# Side-chain swaps in a nanobody against 7-cyano-7-deazaguanine synthase

The target was 7-cyano-7-deazaguanine synthase from a Candidatus Aminicenantes bacterium, possibly just one domain of it. The site was a largely helical surface mixing hydrophobic and charged side chains. Nothing was measured here: all structures and outcomes came from structure prediction.

Target sequence: MKSPAAVVLFSGGLDSTTALYWALERFGSAAALTFSYEQTHGVEVEAARRVAAHVGVEWRLLNLPLGGWVKSALVGDGKEIPESLADSRKTSSVPPTYVPFRNGIFLSLAAAWAESRQIFHLVTGFNRIDTPDYPDTTMEFAARMEAAINAGTAVRQMRRRFQIHLPLVKLSKKMIVQLGLYLGADYSRSISCYRGGEVPCRRCASCESRFQAFAQLGLEDPLVTRLKKEGRYELGIGG

Starting nanobody: EVQLVESGGGVVQPGGSLRLSCVASRITIRRNDMAWYRQTPGNQRDWLATIVTNGIIAYADSVKGRFTVSRDNAKNTVYLQMNSLRPEDTALYYCRDEFNDYWGQGTLVTVSS

Folding the sequences together gives this model.
Amino acid sequence: MKSPAAVVLFSGGLDSTTALYWALERFGSAAALTFSYEQTHGVEVEAARRVAAHVGVEWRLLNLPLGGWVKSALVGDGKEIPESLADSRKTSSVPPTYVPFRNGIFLSLAAAWAESRQIFHLVTGFNRIDTPDYPDTTMEFAARMEAAINAGTAVRQMRRRFQIHLPLVKLSKKMIVQLGLYLGADYSRSISCYRGGEVPCRRCASCESRFQAFAQLGLEDPLVTRLKKEGRYELGIGG
Amino acid sequence: EVQLVESGGGVVQPGGSLRLSCVASRITIRRNDMAWYRQTPGNQRDWLATIVTNGIIAYADSVKGRFTVSRDNAKNTVYLQMNSLRPEDTALYYCRDEFNDYWGQGTLVTVSS
Repeated sequence: MKSPAAVVLFSGGLDSTTALYWALERFGSAAALTFSYEQTHGVEVEAARRVAAHVGVEWRLLNLPLGGWVKSALVGDGKEIPESLADSRKTSSVPPTYVPFRNGIFLSLAAAWAESRQIFHLVTGFNRIDTPDYPDTTMEFAARMEAAINAGTAVRQMRRRFQIHLPLVKLSKKMIVQLGLYLGADYSRSISCYRGGEVPCRRCASCESRFQAFAQLGLEDPLVTRLKKEGRYELGIGG
Repeated sequence: EVQLVESGGGVVQPGGSLRLSCVASRITIRRNDMAWYRQTPGNQRDWLATIVTNGIIAYADSVKGRFTVSRDNAKNTVYLQMNSLRPEDTALYYCRDEFNDYWGQGTLVTVSS
């Protein structure tokens, strides 16, 4: 059995599903790597597993205790903040589940796993919408991570070179859907809701962004289509 | 040796139009994302537009509605149609193969009144 040609950072959402199909078309084979940490819902992990199984790719889950650990390290003045509860709420504008430098952590772990498997392509679902607020999703960040990974692994002795791919980094959500449909992506089991449920809450930013992407294309979201057929989608009720 | 060669630059009046071409050799551009960038002296290269393998095109806000990208796979060529040109569009324009990270040498566009 041949080793996969690429490792895809894979959450099972719309963007990472598109990146997975991109990797399959470009490289012929891929493995999907899913990260679970304190705030990751079991529904999201199961959705990622099911999408990977449906696509027919190797799937690996890594469980990481990052939420509480990283929060403690990065609370603003976490070196002796005054005990005021009001100040604590103001200084914690970052949610307790926020994991600073998350994609740097994920890329480092993905590189280690990929090197052990002699895989030298890492594929991300980084996109244009995240870039303004998330410095660990930029082309510049990815280029510097790539340089560090190549310097810190045995690839020079192997006469090989890691590449980090960002096929979606310039694309809007609409364009991501267009690309995915062109690649034959099946979004019917991908989950994007921040609440972590299979049924979209239709209130969070992720649900709205996904809805608008399909609406702008004049299409019904295949997830919604499937849920309607299963009697699990409420028509006409705000939610 | 892989080469991307831009052409079609020149001097044009404000409100005018130019069409740039980027011809690739030793690679086939059909399956690659191709992009246009521009650079003014002392500044970083600015992304303008990317044509994706499926034919959709992402544009930077600064040029959306004025610039159009197209691709002719038979000629292994990407085009940038620039309309309603402004003095601030004066720059050195580059073509890039985003998948393989190849850059052209650039073609100069000057918009002056």

Numbering runs sequentially along each chain, without an antibody scheme. At the start, the binder's CDR1 met target Glu25 and Arg26, its CDR2 lay against target Met175, Gln178, Leu179 and Tyr182, and its CDR3 reached target Trp22, Arg26 and Phe27. Framework residues touched target Arg128 and Lys170. Every swap below was in the binder, and each variant was built on and compared with the best design so far.

## 1. V52F

Val52, in CDR2, rested against target Leu179. With phenylalanine there, the variant ranked far worse, and the model could not place it reliably. The ring may have been too bulky for the starting arrangement.

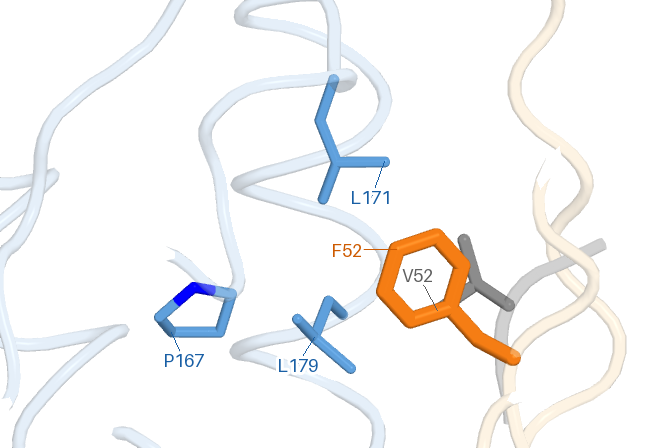
V52F beside target Pro167, Leu171 and Leu179, with the old side chain gray, the new one orange and target residues blue. Here and below, any dashes link polar atoms that lie close in one sampled model; the discussion ignores those that don't recur across predictions.

## 2. A58I

Ala58, also in CDR2, touched target Met175. Isoleucine ranked far worse and left the binding position uncertain. Although it suits a methionine neighbor chemically, it may have lacked room in this design.

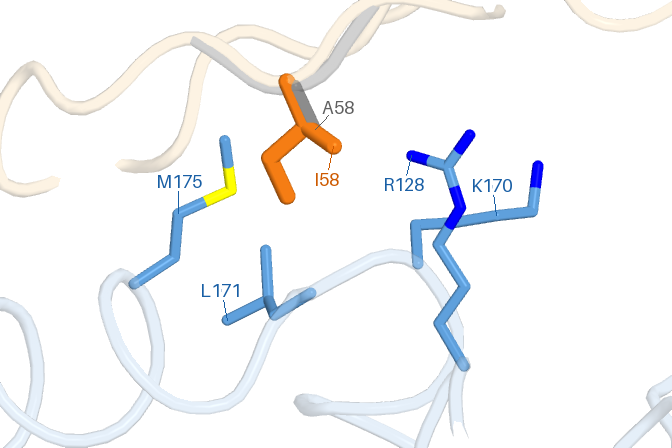
A58I laid onto the earlier pose, near target Arg128, Lys170, Leu171 and Met175.

## 3. R30S

Arg30, in CDR1, had no consistent contact with the target. The serine variant ranked better and was carried forward. Ser30 made no lasting contact either, so the contacts did not explain the gain.

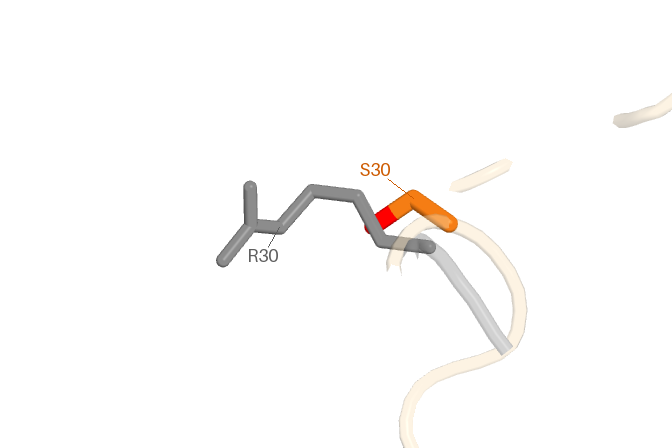
R30S, with no target residue close enough to draw.

## 4. D101N

This swap removed the negative charge of CDR3's Asp101, which had no stable partner on the target. It ranked better and joined R30S in the best design so far.

Asn101 only grazed target Gln163. Meanwhile, target Lys170 lost its hydrogen bond to binder Tyr37 and its salt bridge to binder Glu98, and binder Arg31 came near the like-charged target Arg26. Those changes looked unfavorable, leaving the improvement unexplained.

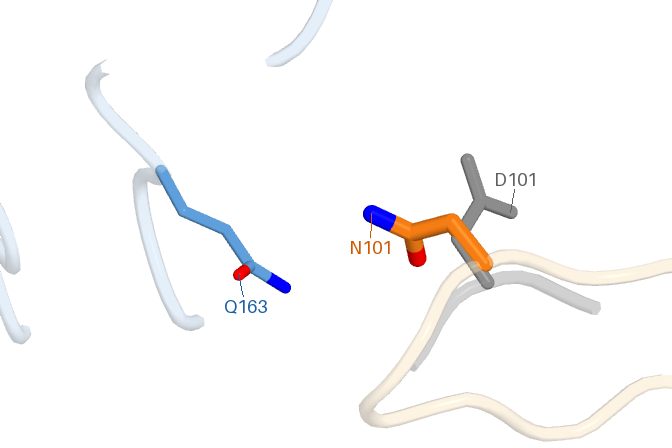
D101N beside target Gln163.

## 5. V52F, N54A and A58I

Three CDR2 positions changed together. By now, Val52 only brushed target Leu171 and Leu179, Asn54 lay against target Leu179 and Tyr182, and Ala58 touched target Lys170 and Met175. The combination ranked better, and all three swaps were kept.

The pose shifted. Phe52 settled against target Trp22 and Leu179, and Ile58 against target Leu171, Met175 and Leu179. Ala54 touched target Glu25 and Tyr182, with a backbone hydrogen bond to the latter. Binder Asp33 gained a hydrogen bond to target Trp22, while binder Tyr37 and Trp47 gained contact with target Lys170 and Leu171, respectively. Binder Ile56 left target Met175, and binder Tyr59 and Asp61 let go of target Arg128.

V52F and A58I had each ranked far worse alone. The shift plausibly let them cover the hydrophobic patch, but R30S and D101N had also arrived since, so no single swap could take the credit.

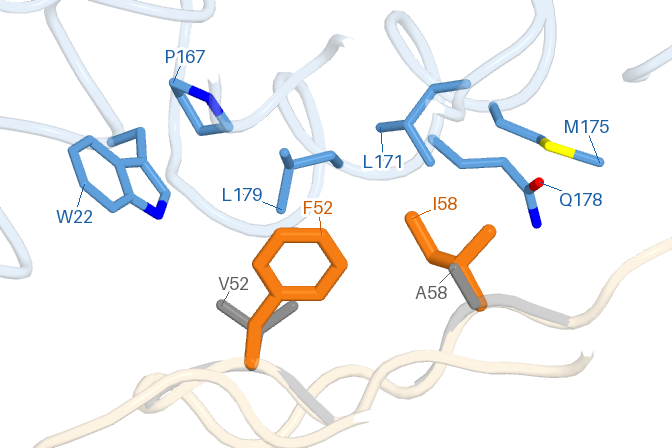
A58I and V52F, with the old binder laid onto the new pose, near target Trp22, Pro167, Leu171, Met175, Gln178 and Leu179.

## 6. F52I, A54P and F99W

Phe52 touched target Trp22 and Leu179, and Ala54 met target Glu25 and Tyr182. In CDR3, Phe99 lay against target Arg26, Phe27 and His165, its backbone hydrogen-bonded to target Gln163. Replacing all three gave a variant that ranked far worse.

It adopted a different pose, with Ile52 on target Leu171 and Pro54 without a regular partner. Trp99 touched target Trp22 and Arg26, forming a backbone hydrogen bond to the arginine. Losing the fit around target Leu179 and Tyr182 probably hurt, though the swaps could not be judged separately.

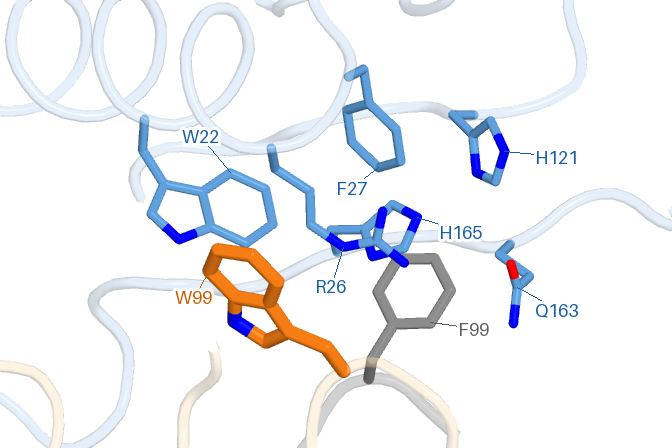
F99W among target Trp22, Arg26, Phe27, His121, Gln163 and His165.

## 7. F52G, I56R and F99L

Alongside the two phenylalanines, this variant changed CDR2's Ile56, which rested on target Leu179 and Tyr182. It ranked far worse, with no dependable docking. Removing two rings while putting a charge beside a hydrophobic patch likely cost too much nonpolar contact.

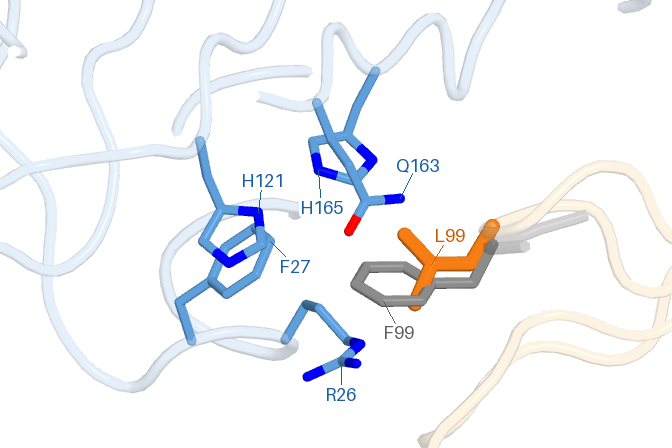
F99L laid onto the earlier pose, near target Arg26, Phe27, His121, Gln163 and His165.

## 8. D33V

Asp33, in CDR1, hydrogen-bonded to target Trp22. Valine ranked far worse, and the model found no convincing placement. A tryptophan ring carries an NH donor that aspartate can accept from and valine's side chain cannot, which suggested that this polar contact helped hold the pose.

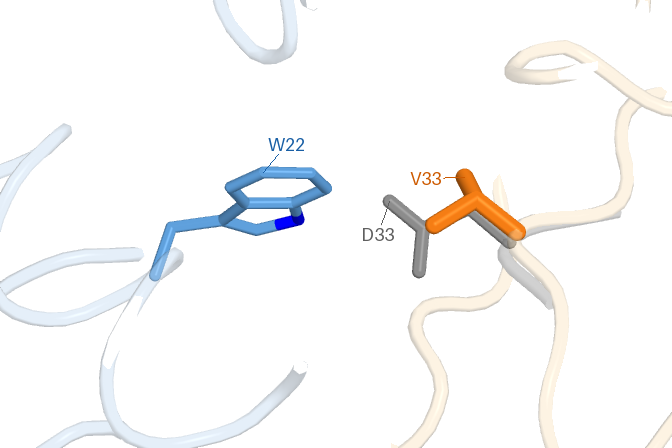
D33V laid onto the earlier pose, beside target Trp22.

## 9. E98H

Glu98, in CDR3, no longer had a persistent target contact. The histidine variant ranked worse, even though His98 reached target Pro167 and binder Asp33 gained packing against target Trp22. Losing a negative charge near target Lys170 might have mattered, but the contacts offered no clear reason.

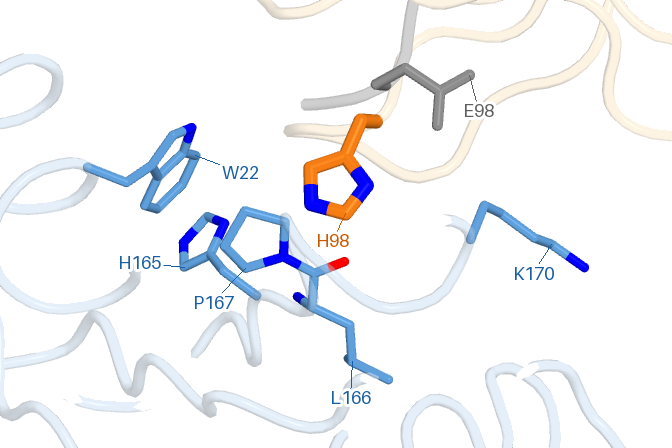
E98H near target Trp22, His165, Leu166, Pro167 and Lys170.

## 10. T53P

Thr53, in CDR2, formed a hydrogen bond with target Glu25. Swapping it for proline ranked worse. Pro53 had no sustained contact, although binder Asp33 again pressed against target Trp22. Proline has neither a hydroxyl nor a backbone NH to offer a carboxylate, so the missing bond was a likely cause.

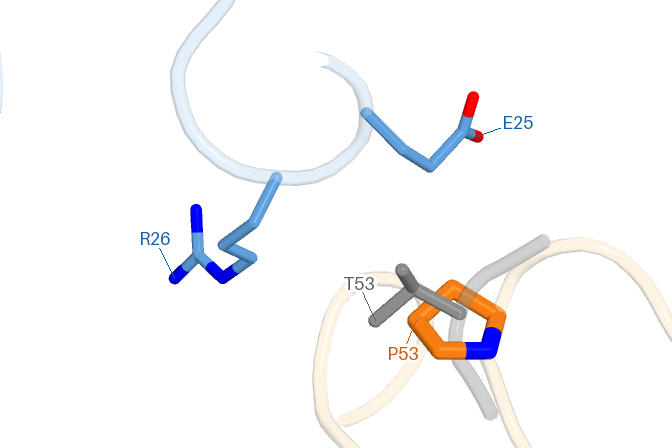
T53P beside target Glu25 and Arg26.

## 11. A54P, I58N and F99W

Here the swaps at Ala54 and Phe99 from variant 6 were paired with one at Ile58, which touched target Leu171, Met175 and Leu179. The result ranked far worse, and its pose was unreliable. Polar asparagine seemed a poor match for that greasy surface, but A54P and F99W appeared in both variants and could also have been responsible.

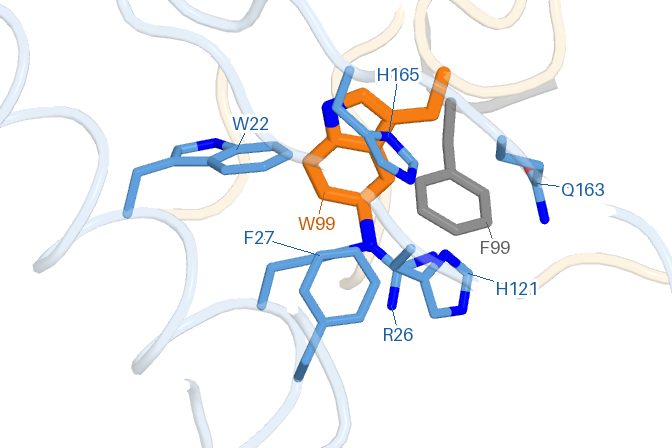
F99W with target Trp22, Arg26, Phe27, His121, Gln163 and His165.

## 12. D33I, F52S and T53R

Asp33 and Phe52 both contacted target Trp22, Phe52 also touched target Leu179, and Thr53 bonded to target Glu25. This variant ranked far worse and could not be docked with certainty. Arginine could in principle pair with the glutamate, but probably could not offset losing both partners of target Trp22.

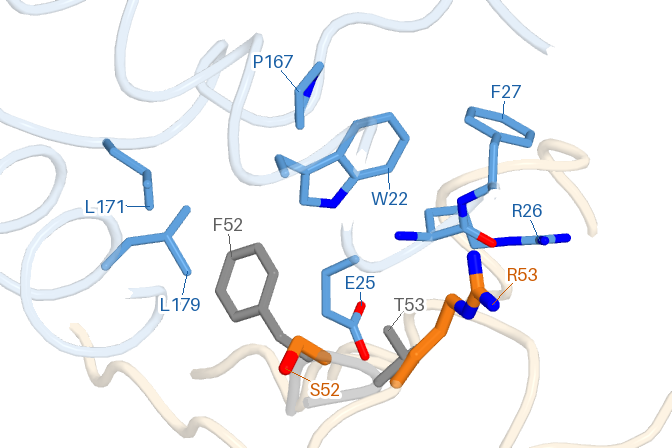
T53R and F52S laid onto the earlier pose, near target Trp22, Glu25, Arg26, Phe27, Pro167, Leu171 and Leu179.

## 13. G55M

Gly55, in CDR2, skimmed target Tyr182. Methionine ranked far worse. It touched the tyrosine just as lightly, and binder Thr53 lost its hydrogen bond to target Glu25. Glycine allows backbone angles that other residues resist, so the swap may have distorted the loop.

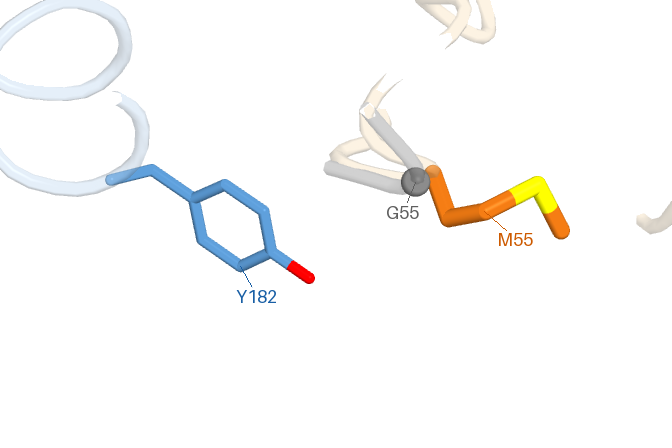
G55M beside target Tyr182.

## 14. I58L

Ile58, against target Leu171, Met175 and Leu179, was swapped for its isomer. The variant ranked about the same, and isoleucine stayed. Leu58 kept the first two contacts and traded target Leu179 for Gln178, suggesting that this pose tolerated either branching pattern.

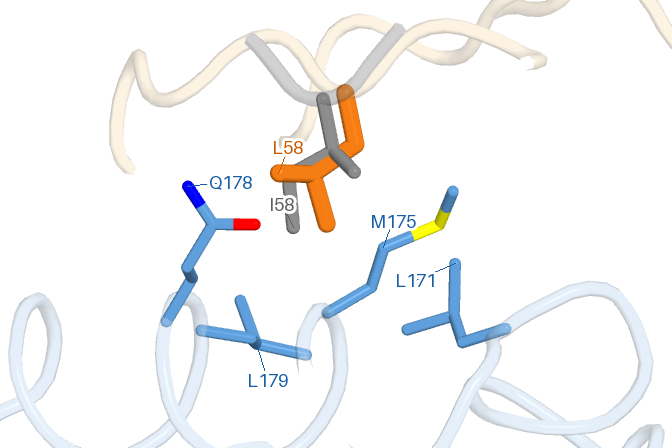
I58L among target Leu171, Met175, Gln178 and Leu179.

## 15. N32Y, F52W and I56L

Asn32, in CDR1, lightly touched target Arg26. Phe52 lay on target Trp22 and Leu179, and Ile56 on target Leu179 and Tyr182. Together, the swaps ranked worse.

Tyr32 leaned on target Arg26, Trp52 added target Pro167 and Leu171 to its contacts, and Leu56 kept isoleucine's partners. However, binder Ala54 lost touch with target Glu25, and binder Ile58 with target Leu171. The larger ring may have displaced its neighbors, though no variant isolated it.

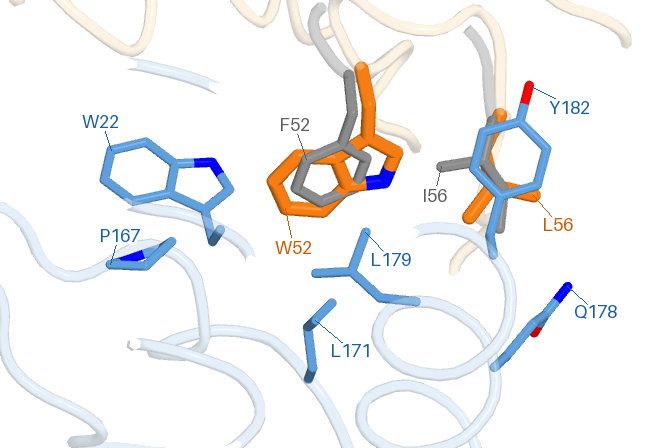
F52W and I56L near target Trp22, Pro167, Leu171, Gln178, Leu179 and Tyr182.

## What this target wants from a binder

The overall best was variant 5, carrying R30S, V52F, N54A, A58I and D101N. It ranked far better than the start, with a confidently predicted interface.

Final nanobody: EVQLVESGGGVVQPGGSLRLSCVASRITISRNDMAWYRQTPGNQRDWLATIFTAGIIIYADSVKGRFTVSRDNAKNTVYLQMNSLRPEDTALYYCRDEFNNYWGQGTLVTVSS

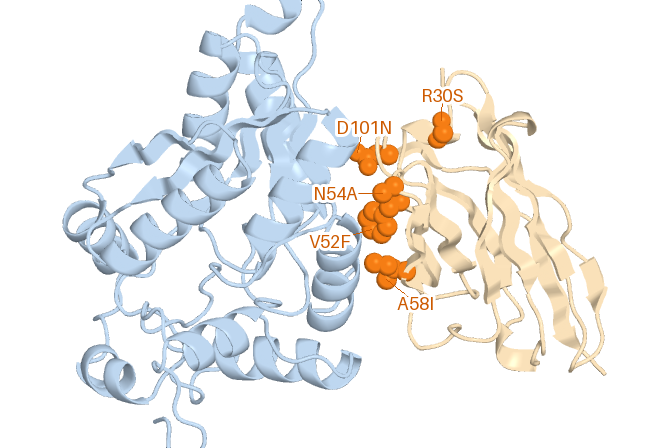
The final complex, with the target pale blue, the binder pale orange and side chains that differ from the start as orange spheres.

The predictions favored hydrophobic cover for target Trp22, Leu171, Met175, Leu179 and Tyr182. The binder supplied it with Phe52, Ile56, framework Trp47 and either isoleucine or leucine at 58, with a small alanine at 54. Binder Phe99 covered target Arg26, Phe27 and His165. The preferences at 52, 54, 56 and 99 rested mainly on combined swaps, making them less certain.

Around that core, the predictions favored a hydrogen-bond acceptor at binder 33 for target Trp22, a donor at 53 for target Glu25, and glycine at 55. Ser30, Glu98 and Asn101 were also preferred in the binder, for reasons the contacts left open.

They argued against removing those hydrogen bonds, putting proline at 53 or bulk at 55, and making the hydrophobic core smaller or more polar. Extra contacts did not guarantee a better rank, and the larger side chains at 52 and 58 were favored only in combination with other swaps and a shifted pose.